User: The target is a fibronectin type III domain-containing protein from Alistipes.

Target sequence: MKKLLPLLFLLLPVGCEVLEEDISHDRVPVVAPADKVSVAAGTVDFRWAAVEYATGYEFTAVSPSFAAAGRVVADTVIRADTLARRFGCRLSLPAGEYEWCVTGFNGGYKTPSEIRSLTVLPAEEPQEPSQSE

Starting nanobody, numbered sequentially along the chain: DVQLVESGGGLVQPGGSLRLSCAASGFTFSSYTMGWFRQAPGKEREFIGAINQVGPMSFYAVSEWGRFTISRDNSKNTLYLQMNSLRPEDTAVYYCAALTSNRSISSSYVDYWGQGTLVTVSS

Predicted structure:
């Protein structure tokens, strides 16, 4: 409510259910990567679809895990602008173990935290044998 | 003075590709998270994506996965947007932006805006 706010209007928005929709039972539709997948080191795309009535998304990634009080690799809030239906975060990740989570939110509610895991494999490739001749 | 100057816009057929550039000056480019936004006629400005200071993290909020790629070259103080498989609904003015925060990405939290470059996708 950034518009003109007479005292009566302030009382109505505070006391009405139109303030926020309860999204605490919705789930963020995650597109990629799959849970418990292994990928090559380098660029990894994390992708999800919009949650109806969410006004933003919190993306968090840690290494090796949340339970082990892991190192924060990413911690970013993306506020949903109009018309966007798909979101993503592209990270450059060295080899290791990771957990990540996307939570949708609005002014009063958050979707459940669904922790996913990811193994990033070393990207090193063998060269052709150097035996020429 | 801070300047963000977009270039590379123009007319392109559906299915085509376009690369936008944003030349930055007057501030420490490498210390900013940089973003792309667009505004179609009669619509609100919408977030396309952002890239952190050194490029290990990119965020995208577009209708098609993988069509747009954001990159930056800190040695040239330049931000890029590669757009592939363009569609008529991608017609808009595209804006480069220096974001207020590395953690909160929104059109409401922008320190500097570019002037925009028009992209028209039409058969």
């Amino acid at each position: 409510m950034k518009k003109l706010l007479p005292l009566l209007f302030l009382l109505l928005p505070v006391g009405c259910e139109v303030l926020e929709e309860d999204i605490s039972h919705d789930r963020v539709p995650v597109v990629a990567p799959a849970d418990k997948v292994s990928v090559a080191a380098g660029t990894v795309d994390f992708r999800w679809a919009a949650v109806e009535y969410a006004t933003g998304y919190e993306f968090t990634a840690v290494s090796p895990s949340f339970a082990a009080a892991g190192r924060v690799v990413a911690d970013t809030v993306i506020r949903a602008d109009t018309l966007a239906r798909r979101f993503g975060c592209r990270l450059s990740l060295p080899a290791g173990e990771y957990e990540w989570c996307v939570t949708g939110f609005n002014g009063g509610y958050k979707t459940p935290s669904e922790i996913r895991s990811l193994t990033v494999l070393p990207a090193e490739e063998p060269q052709e044998p150097s035996q020429s001749e | 003075d801070v300047q963000l100057v977009e270039s590379g816009g123009g007319l392109v057929q559906p299915g085509g590709s376009l690369r936008l550039s944003c030349a930055a000056s007057g501030f420490t480019f490498s210390s900013y998270t940089m973003g792309w936004f667009r505004q179609a006629p009669g619509k609100e400005r919408e977030f396309i994506g952002a890239i952190n200071q050194v490029g290990p993290m990119s965020f995208y909020a577009v209708s098609e996965w993988g069509r747009f790629t954001i990159s930056r070259d800190n040695s040239k103080n330049t931000l890029y947007l590669q757009m592939n498989s363009l569609r008529p609904e991608d017609t808009a003015v595209y804006y480069c932006a220096a974001l207020t925060s590395n953690r909160s990405i929104s059109s409401s939290y922008v320190d500097y805006w570019g002037q925009g470059t028009l992209v028209t996708v039409s058969s």

Every structure and every effect on binding discussed here is a computed prediction, not a measurement.

Tell me plainly whether changing the binder's Ile105 to Ser helps or harms binding.

Expert: It harms predicted binding severely. In the starting design, our baseline, Ile105 in CDR3 rests against target Thr76, while its backbone hydrogen-bonds to the backbone of target Val77 and Arg79. The mutant has no reliable bound pose. Serine could make the same backbone bonds, so the likely loss is the nonpolar side chain that seats the loop on this strand.

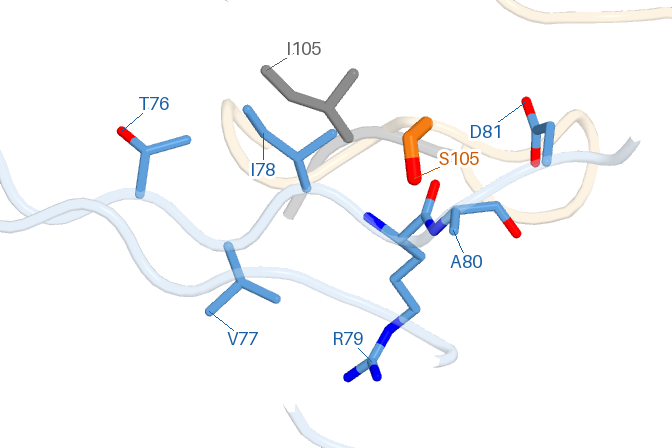
Ile105 to Ser, overlaid on the baseline pose, with the old side chain gray, the new one orange and target residues Thr76 through Asp81 blue. Here and below, any dashes link polar atoms that lie close in one sampled model; the text counts only contacts that most of the models share.

User: State how the Ser106 to Lys substitution alters the interaction.

Expert: The predicted interaction is greatly diminished. Ser106 in CDR3 lies against target Arg79, and with lysine the binder cannot be placed confidently. A long, positive side chain may both crowd and repel that arginine.

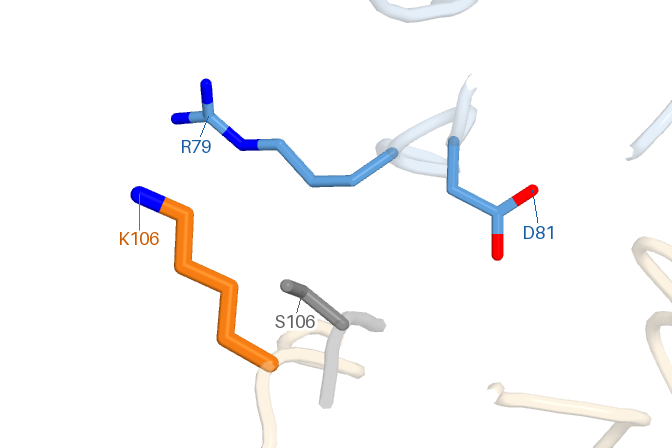
Ser106 to Lys, with target Arg79 and Asp81.

User: Characterise the binding outcome of Arg103 to Gly.

Expert: Impaired binding is predicted. Arg103 in CDR3 forms a salt bridge with target Asp75, hydrogen-bonds to that residue's backbone, and pairs its own backbone with target Val77. The mutant's pose is uncertain. Glycine removes the charge and adds flexibility, either of which could loosen the loop's hold.

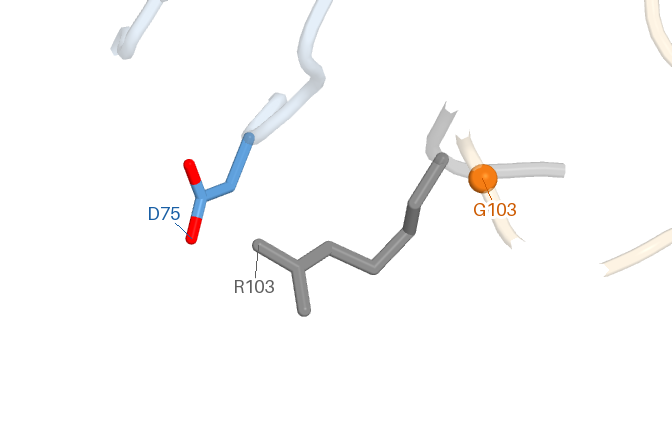
Arg103 to Gly, with target Asp75.

User: Does Met57 to Ile help or harm?

Expert: Neither, really, in the prediction. Met57 in CDR2 sits against target Cys89 and Leu91, and isoleucine keeps only the Leu91 contact. Elsewhere, binder Glu46 comes to touch target Thr82, and binder Ser107 gains hydrogen bonding to target Asp81. These changes may offset each other, and the baseline keeps methionine.

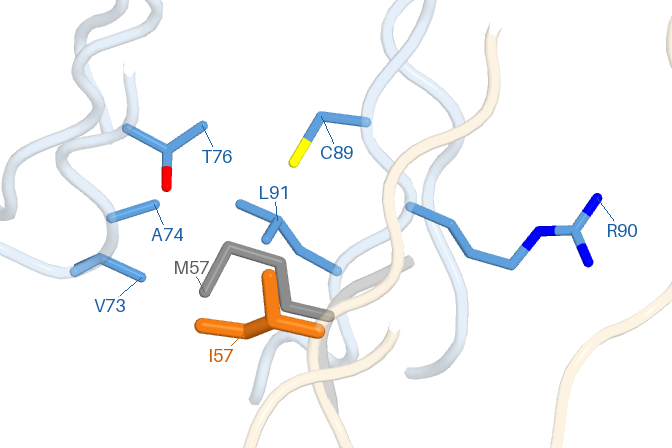
Met57 to Ile, with target residues including Ala74, Cys89 and Leu91.

User: How does Ser104 to Pro alter the interaction?

Expert: It is predicted to diminish it. Ser104 in CDR3 only grazes target Val77 and Arg79, yet proline leaves no dependable pose. The binder residues on either side bond to the target through their backbones, and proline's ring may bend that stretch out of alignment.

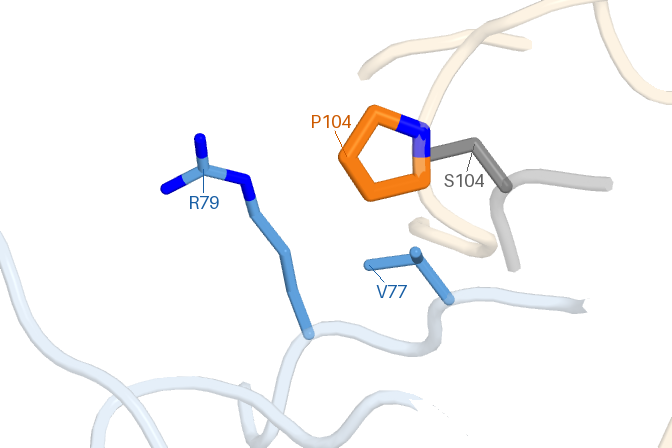
Ser104 to Pro, with target Val77 and Arg79.

User: What is the binding outcome of Ser104 to Gly?

Expert: Modelled binding is impaired. Serine's light touch on target Val77 and Arg79 gives way to an uncertain placement of the binder. Taken with proline, this suggests that the position prefers ordinary backbone geometry, neither locked nor unusually free.

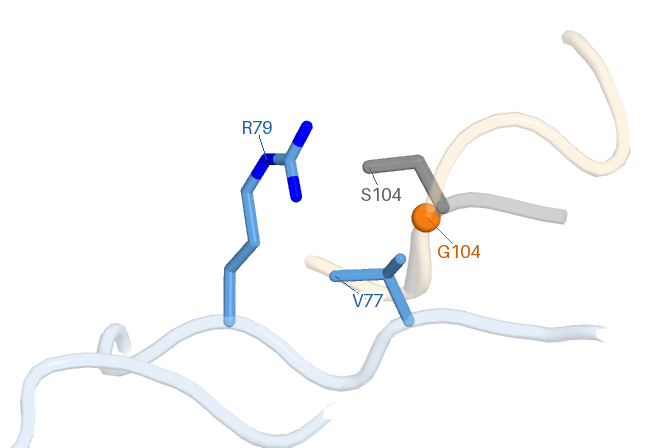
Ser104 to Gly, with target Val77 and Arg79.

User: Tell me whether Arg103 to Leu helps or harms.

Expert: It harms predicted binding badly. Leucine cannot reproduce arginine's salt bridge or side-chain hydrogen bond to target Asp75, and no convincing complex emerges. Since glycine also does poorly, this acidic spot seems to call for a positive partner, which nonpolar bulk cannot replace.

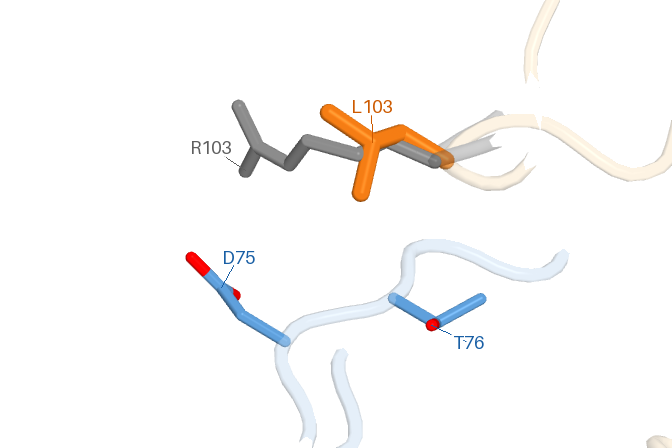
Arg103 to Leu, overlaid on the baseline pose, with target Asp75 and Thr76.

User: State what Asn102 to Tyr does to the interaction.

Expert: The computed interaction is diminished. Asn102 in CDR3 has no consistent contact with the target, and the tyrosine mutant has no trustworthy pose, so the contacts do not explain the loss.

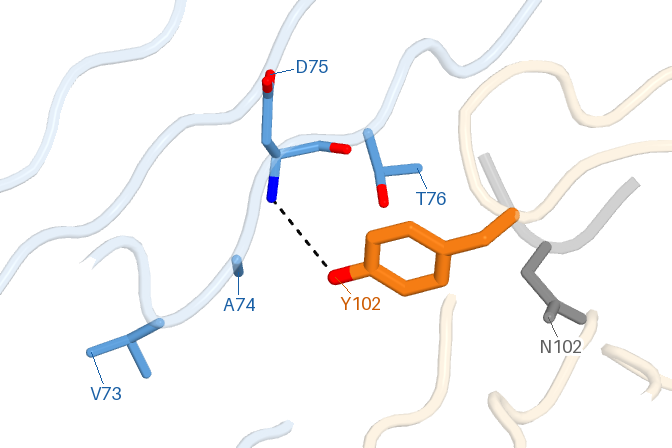
Asn102 to Tyr, with target Val73 through Thr76.

User: Characterise the outcome of Ser104 to Glu.

Expert: Improved binding is predicted, and this mutant becomes the baseline. Where serine merely brushes target Val77 and Arg79, glutamate lies against both and forms a salt bridge with the arginine. Its length and negative charge plausibly add a useful contact without the backbone effects of proline or glycine.

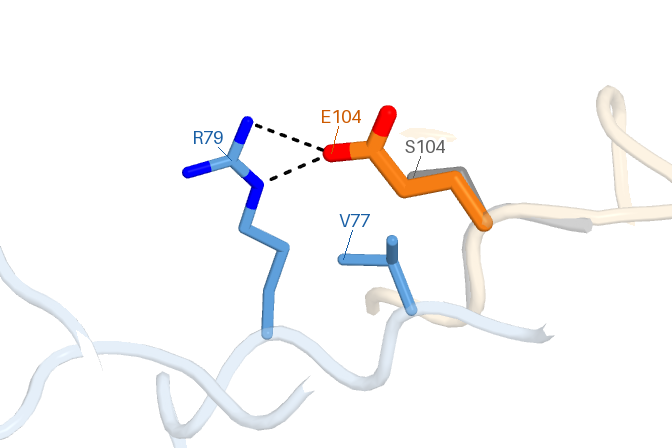
Ser104 to Glu, with target Val77 and Arg79.

User: On that baseline, does Ser106 to Asp help or harm?

Expert: It harms predicted binding, so serine stays. Like serine, aspartate rests against target Arg79, but it gains no salt bridge. Repulsion from nearby target Asp81 is one possible cause. With lysine also unfavorable, the position appears to tolerate added charge or bulk poorly.

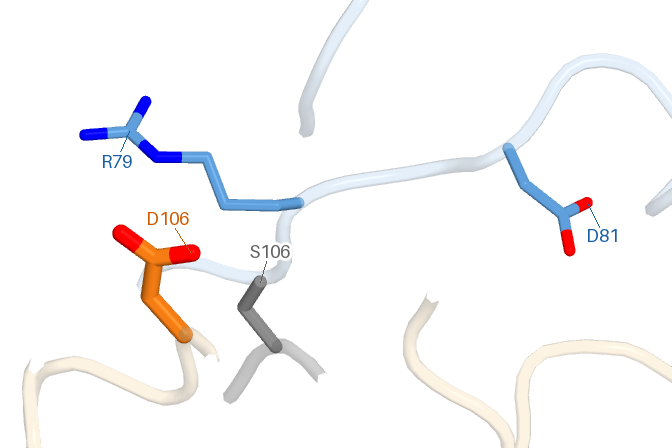
Ser106 to Asp, with target Arg79 and Asp81.

User: How does the Arg103 to Lys substitution alter the interaction?

Expert: It leaves the predicted interaction essentially unaltered, and the baseline keeps arginine. Here Arg103 forms salt bridges with target Glu58 and Asp75. Lysine retains the Asp75 bridge and the backbone bond to target Val77, but gives up Glu58 and the other Asp75 contacts, while binder Pro56 loses its packing against target Ser92. A positive charge that reaches Asp75 therefore looks like the main requirement.

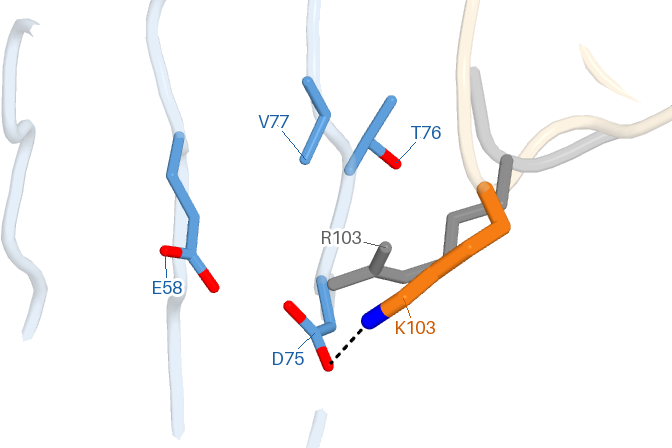
Arg103 to Lys, with target Glu58, Asp75, Thr76 and Val77.

User: Characterise the outcome of Ser58 to Thr together with Arg103 to Gly.

Expert: Predicted binding is severely impaired. In the baseline, Ser58 in CDR2 pairs its backbone with target Arg90, and Arg103 engages target Glu58, Asp75 and Val77. The double mutant cannot be positioned reliably. Glycine is already unfavorable alone in the starting design and probably contributes, but threonine's share is unknown.

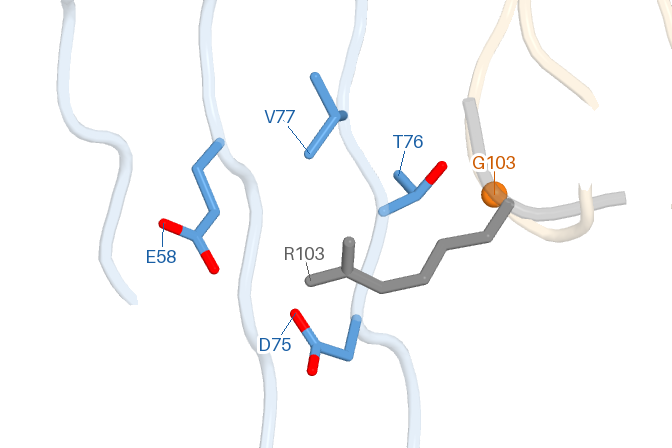
The Arg103 to Gly substitution of this pair, with target Glu58, Asp75, Thr76 and Val77.

User: Tell me plainly whether Glu104 to Trp with Ile105 to Trp helps or harms.

Expert: The pair harms modelled binding greatly. It replaces both the glutamate that bridges to target Arg79 and the isoleucine that sits on target Thr76, leaving no credible pose. Adjacent large rings may keep CDR3 from lying along the target strand, though neither substitution can be blamed individually.

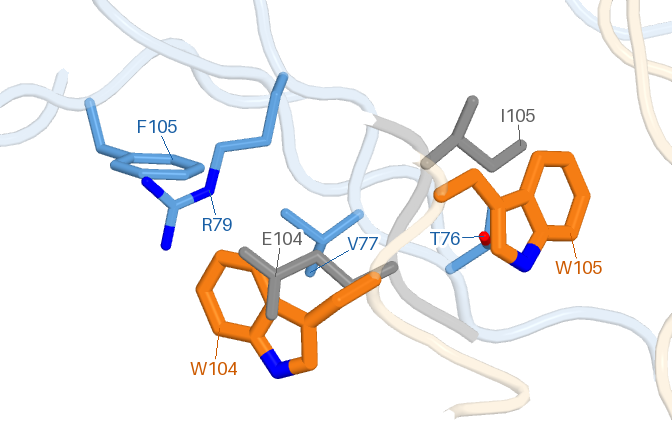
Glu104 to Trp and Ile105 to Trp, with the target's Thr76, Val77, Arg79 and Phe105.

User: State how Ile105 to Leu with Ser106 to Gly alters the interaction.

Expert: The predicted interaction is greatly enhanced, and both substitutions join Glu104 in the baseline. Leucine keeps the contact with target Thr76 and the backbone bonds to target Val77 and Arg79, and it also reaches target Ile78. Glycine only skims target Arg79 and Asp81, whereas serine leans on the arginine. In the framework, binder Glu46 gains contact with target Thr82 and a hydrogen bond to the backbone of target Leu83, and binder Tyr60 meets target Cys89.

Leucine's shape may fit the strand better, and glycine may give the loop room to settle. Neither is tested alone, so the credit belongs to the pair.

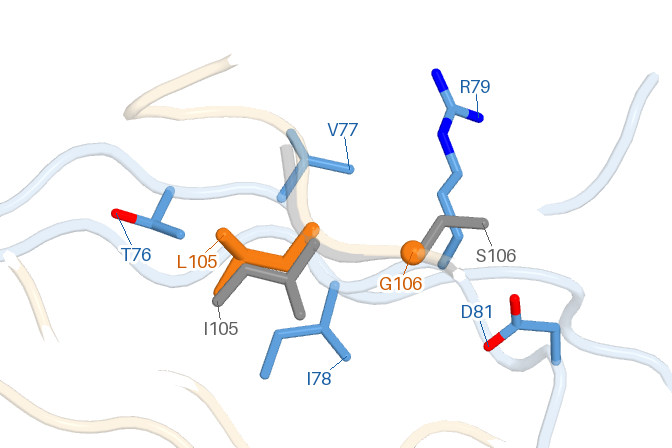
Ile105 to Leu and Ser106 to Gly, with target Thr76 through Arg79 and Asp81.

User: What is the binding outcome of Asn102 to His?

Expert: Strongly impaired binding is predicted, so asparagine stays. Both residues make only glancing contact with target Thr76. The losses appear elsewhere: binder Glu46 loses its hydrogen bond to target Leu83, and binder Tyr60 loses its hydrogen bond to target Asp45 and its packing against target Phe87. As tyrosine is unfavorable too, a ring here may disturb the loop and shift the binder, but the local contacts do not establish that.

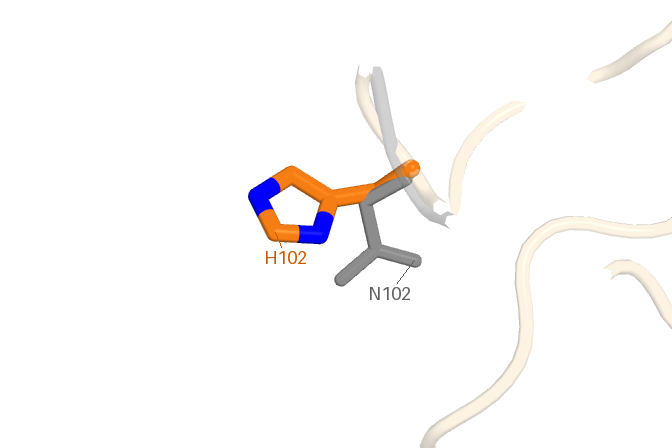
Asn102 to His, with no target residue near enough to be drawn.

User: Does Pro56 to Asn help or harm?

Expert: It helps predicted binding, and Asn56 enters the baseline. This CDR2 position pairs its backbone with target Ser92 both before and after. Elsewhere, binder Trp65 gains a hydrogen bond to the backbone of target Phe87, and binder Tyr109 gains one to target Arg79. Binder Tyr60 loses its bond to target Asp45 and its packing against target Phe87 and Gly88. Removing proline's constraint may let the binder adjust, although no new contact at position 56 explains the gain.

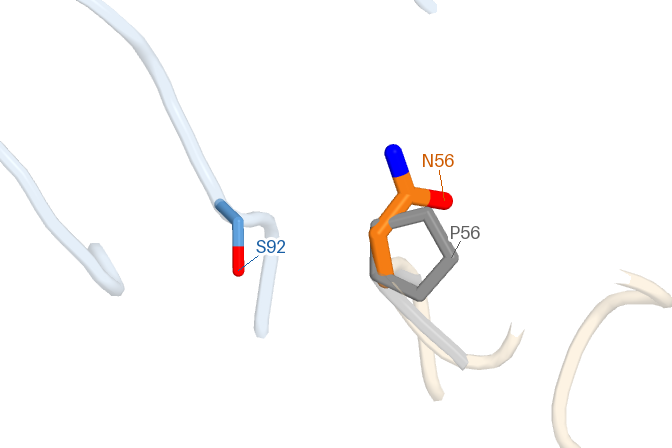
Pro56 to Asn, with target Ser92.

User: How does Glu104 to Tyr with Ser107 to Glu alter the interaction?

Expert: It leaves the computed interaction about the same, so the baseline stands. Tyrosine keeps the contact with target Val77 but lacks the salt bridge to target Arg79. Ser107 in CDR3 hydrogen-bonds to target Asp81, whereas glutamate finds no steady partner. The contacts do not explain why these losses cost so little, but the result suggests that neither polar interaction is indispensable in this setting.

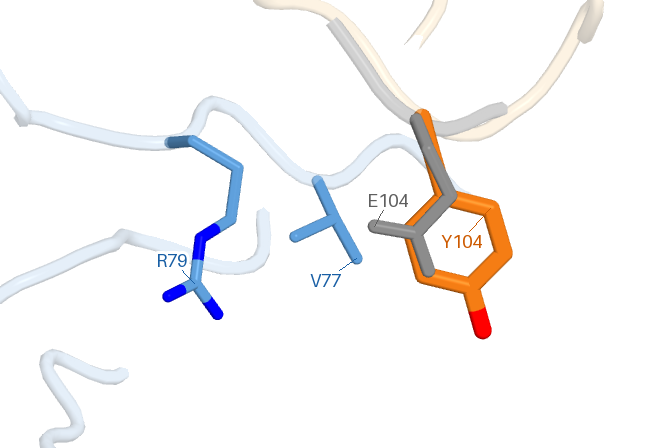
The Glu104 to Tyr substitution of this pair, with target Val77 and Arg79.

User: Which design comes out best overall?

Expert: The one carrying Pro56 to Asn, Ser104 to Glu, Ile105 to Leu and Ser106 to Gly. It is predicted to bind far better than the starting nanobody, and its interface is modelled with confidence.

Final sequence: DVQLVESGGGLVQPGGSLRLSCAASGFTFSSYTMGWFRQAPGKEREFIGAINQVGNMSFYAVSEWGRFTISRDNSKNTLYLQMNSLRPEDTAVYYCAALTSNRELGSSYVDYWGQGTLVTVSS

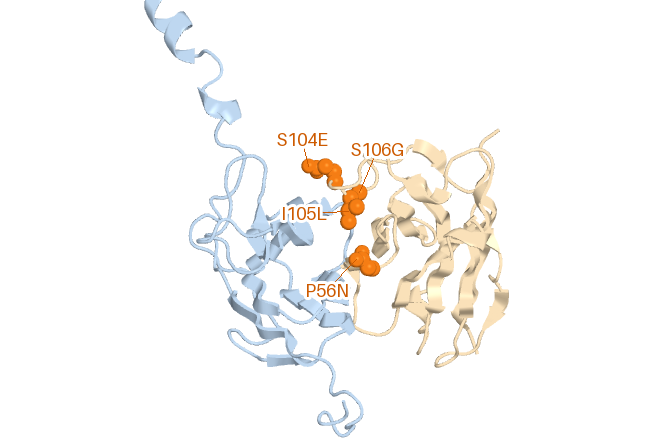
The whole final complex, with the target pale blue, the binder pale orange and the side chains that differ from the start as orange spheres.

User: What does this target want from a binder?

Expert: The predictions favor a binder that pairs its backbone with the target's strands. Binder Asn56, Ser58, Tyr60 and Val62 line up with target Ser92, Arg90, Gly88 and Arg86, while binder Arg103 and Leu105 run along target Val77 to Arg79. Large nonpolar side chains surround this pairing: binder Met57 and Phe59 cover a patch that includes target Ile78, Cys89 and Leu91, and binder Trp65 lies against target Arg47, Trp48 and Arg86. Of those side chains only Met57 is varied, and isoleucine does about as well.

In CDR3, the predictions favor arginine or lysine at 103, facing target Asp75. At 104 they favor a side chain that reaches target Val77, with glutamate also pairing with target Arg79, although tyrosine is tolerated alongside Glu107. Position 105 suits a medium-sized aliphatic residue, and the best combination is Leu105 with Gly106. In CDR2, asparagine is preferred to proline at 56.

They disfavor tyrosine or histidine at binder position 102, loss of the positive charge at 103, proline or glycine at 104, serine at 105, tryptophans at 104 and 105 together, and a charge of either sign at 106.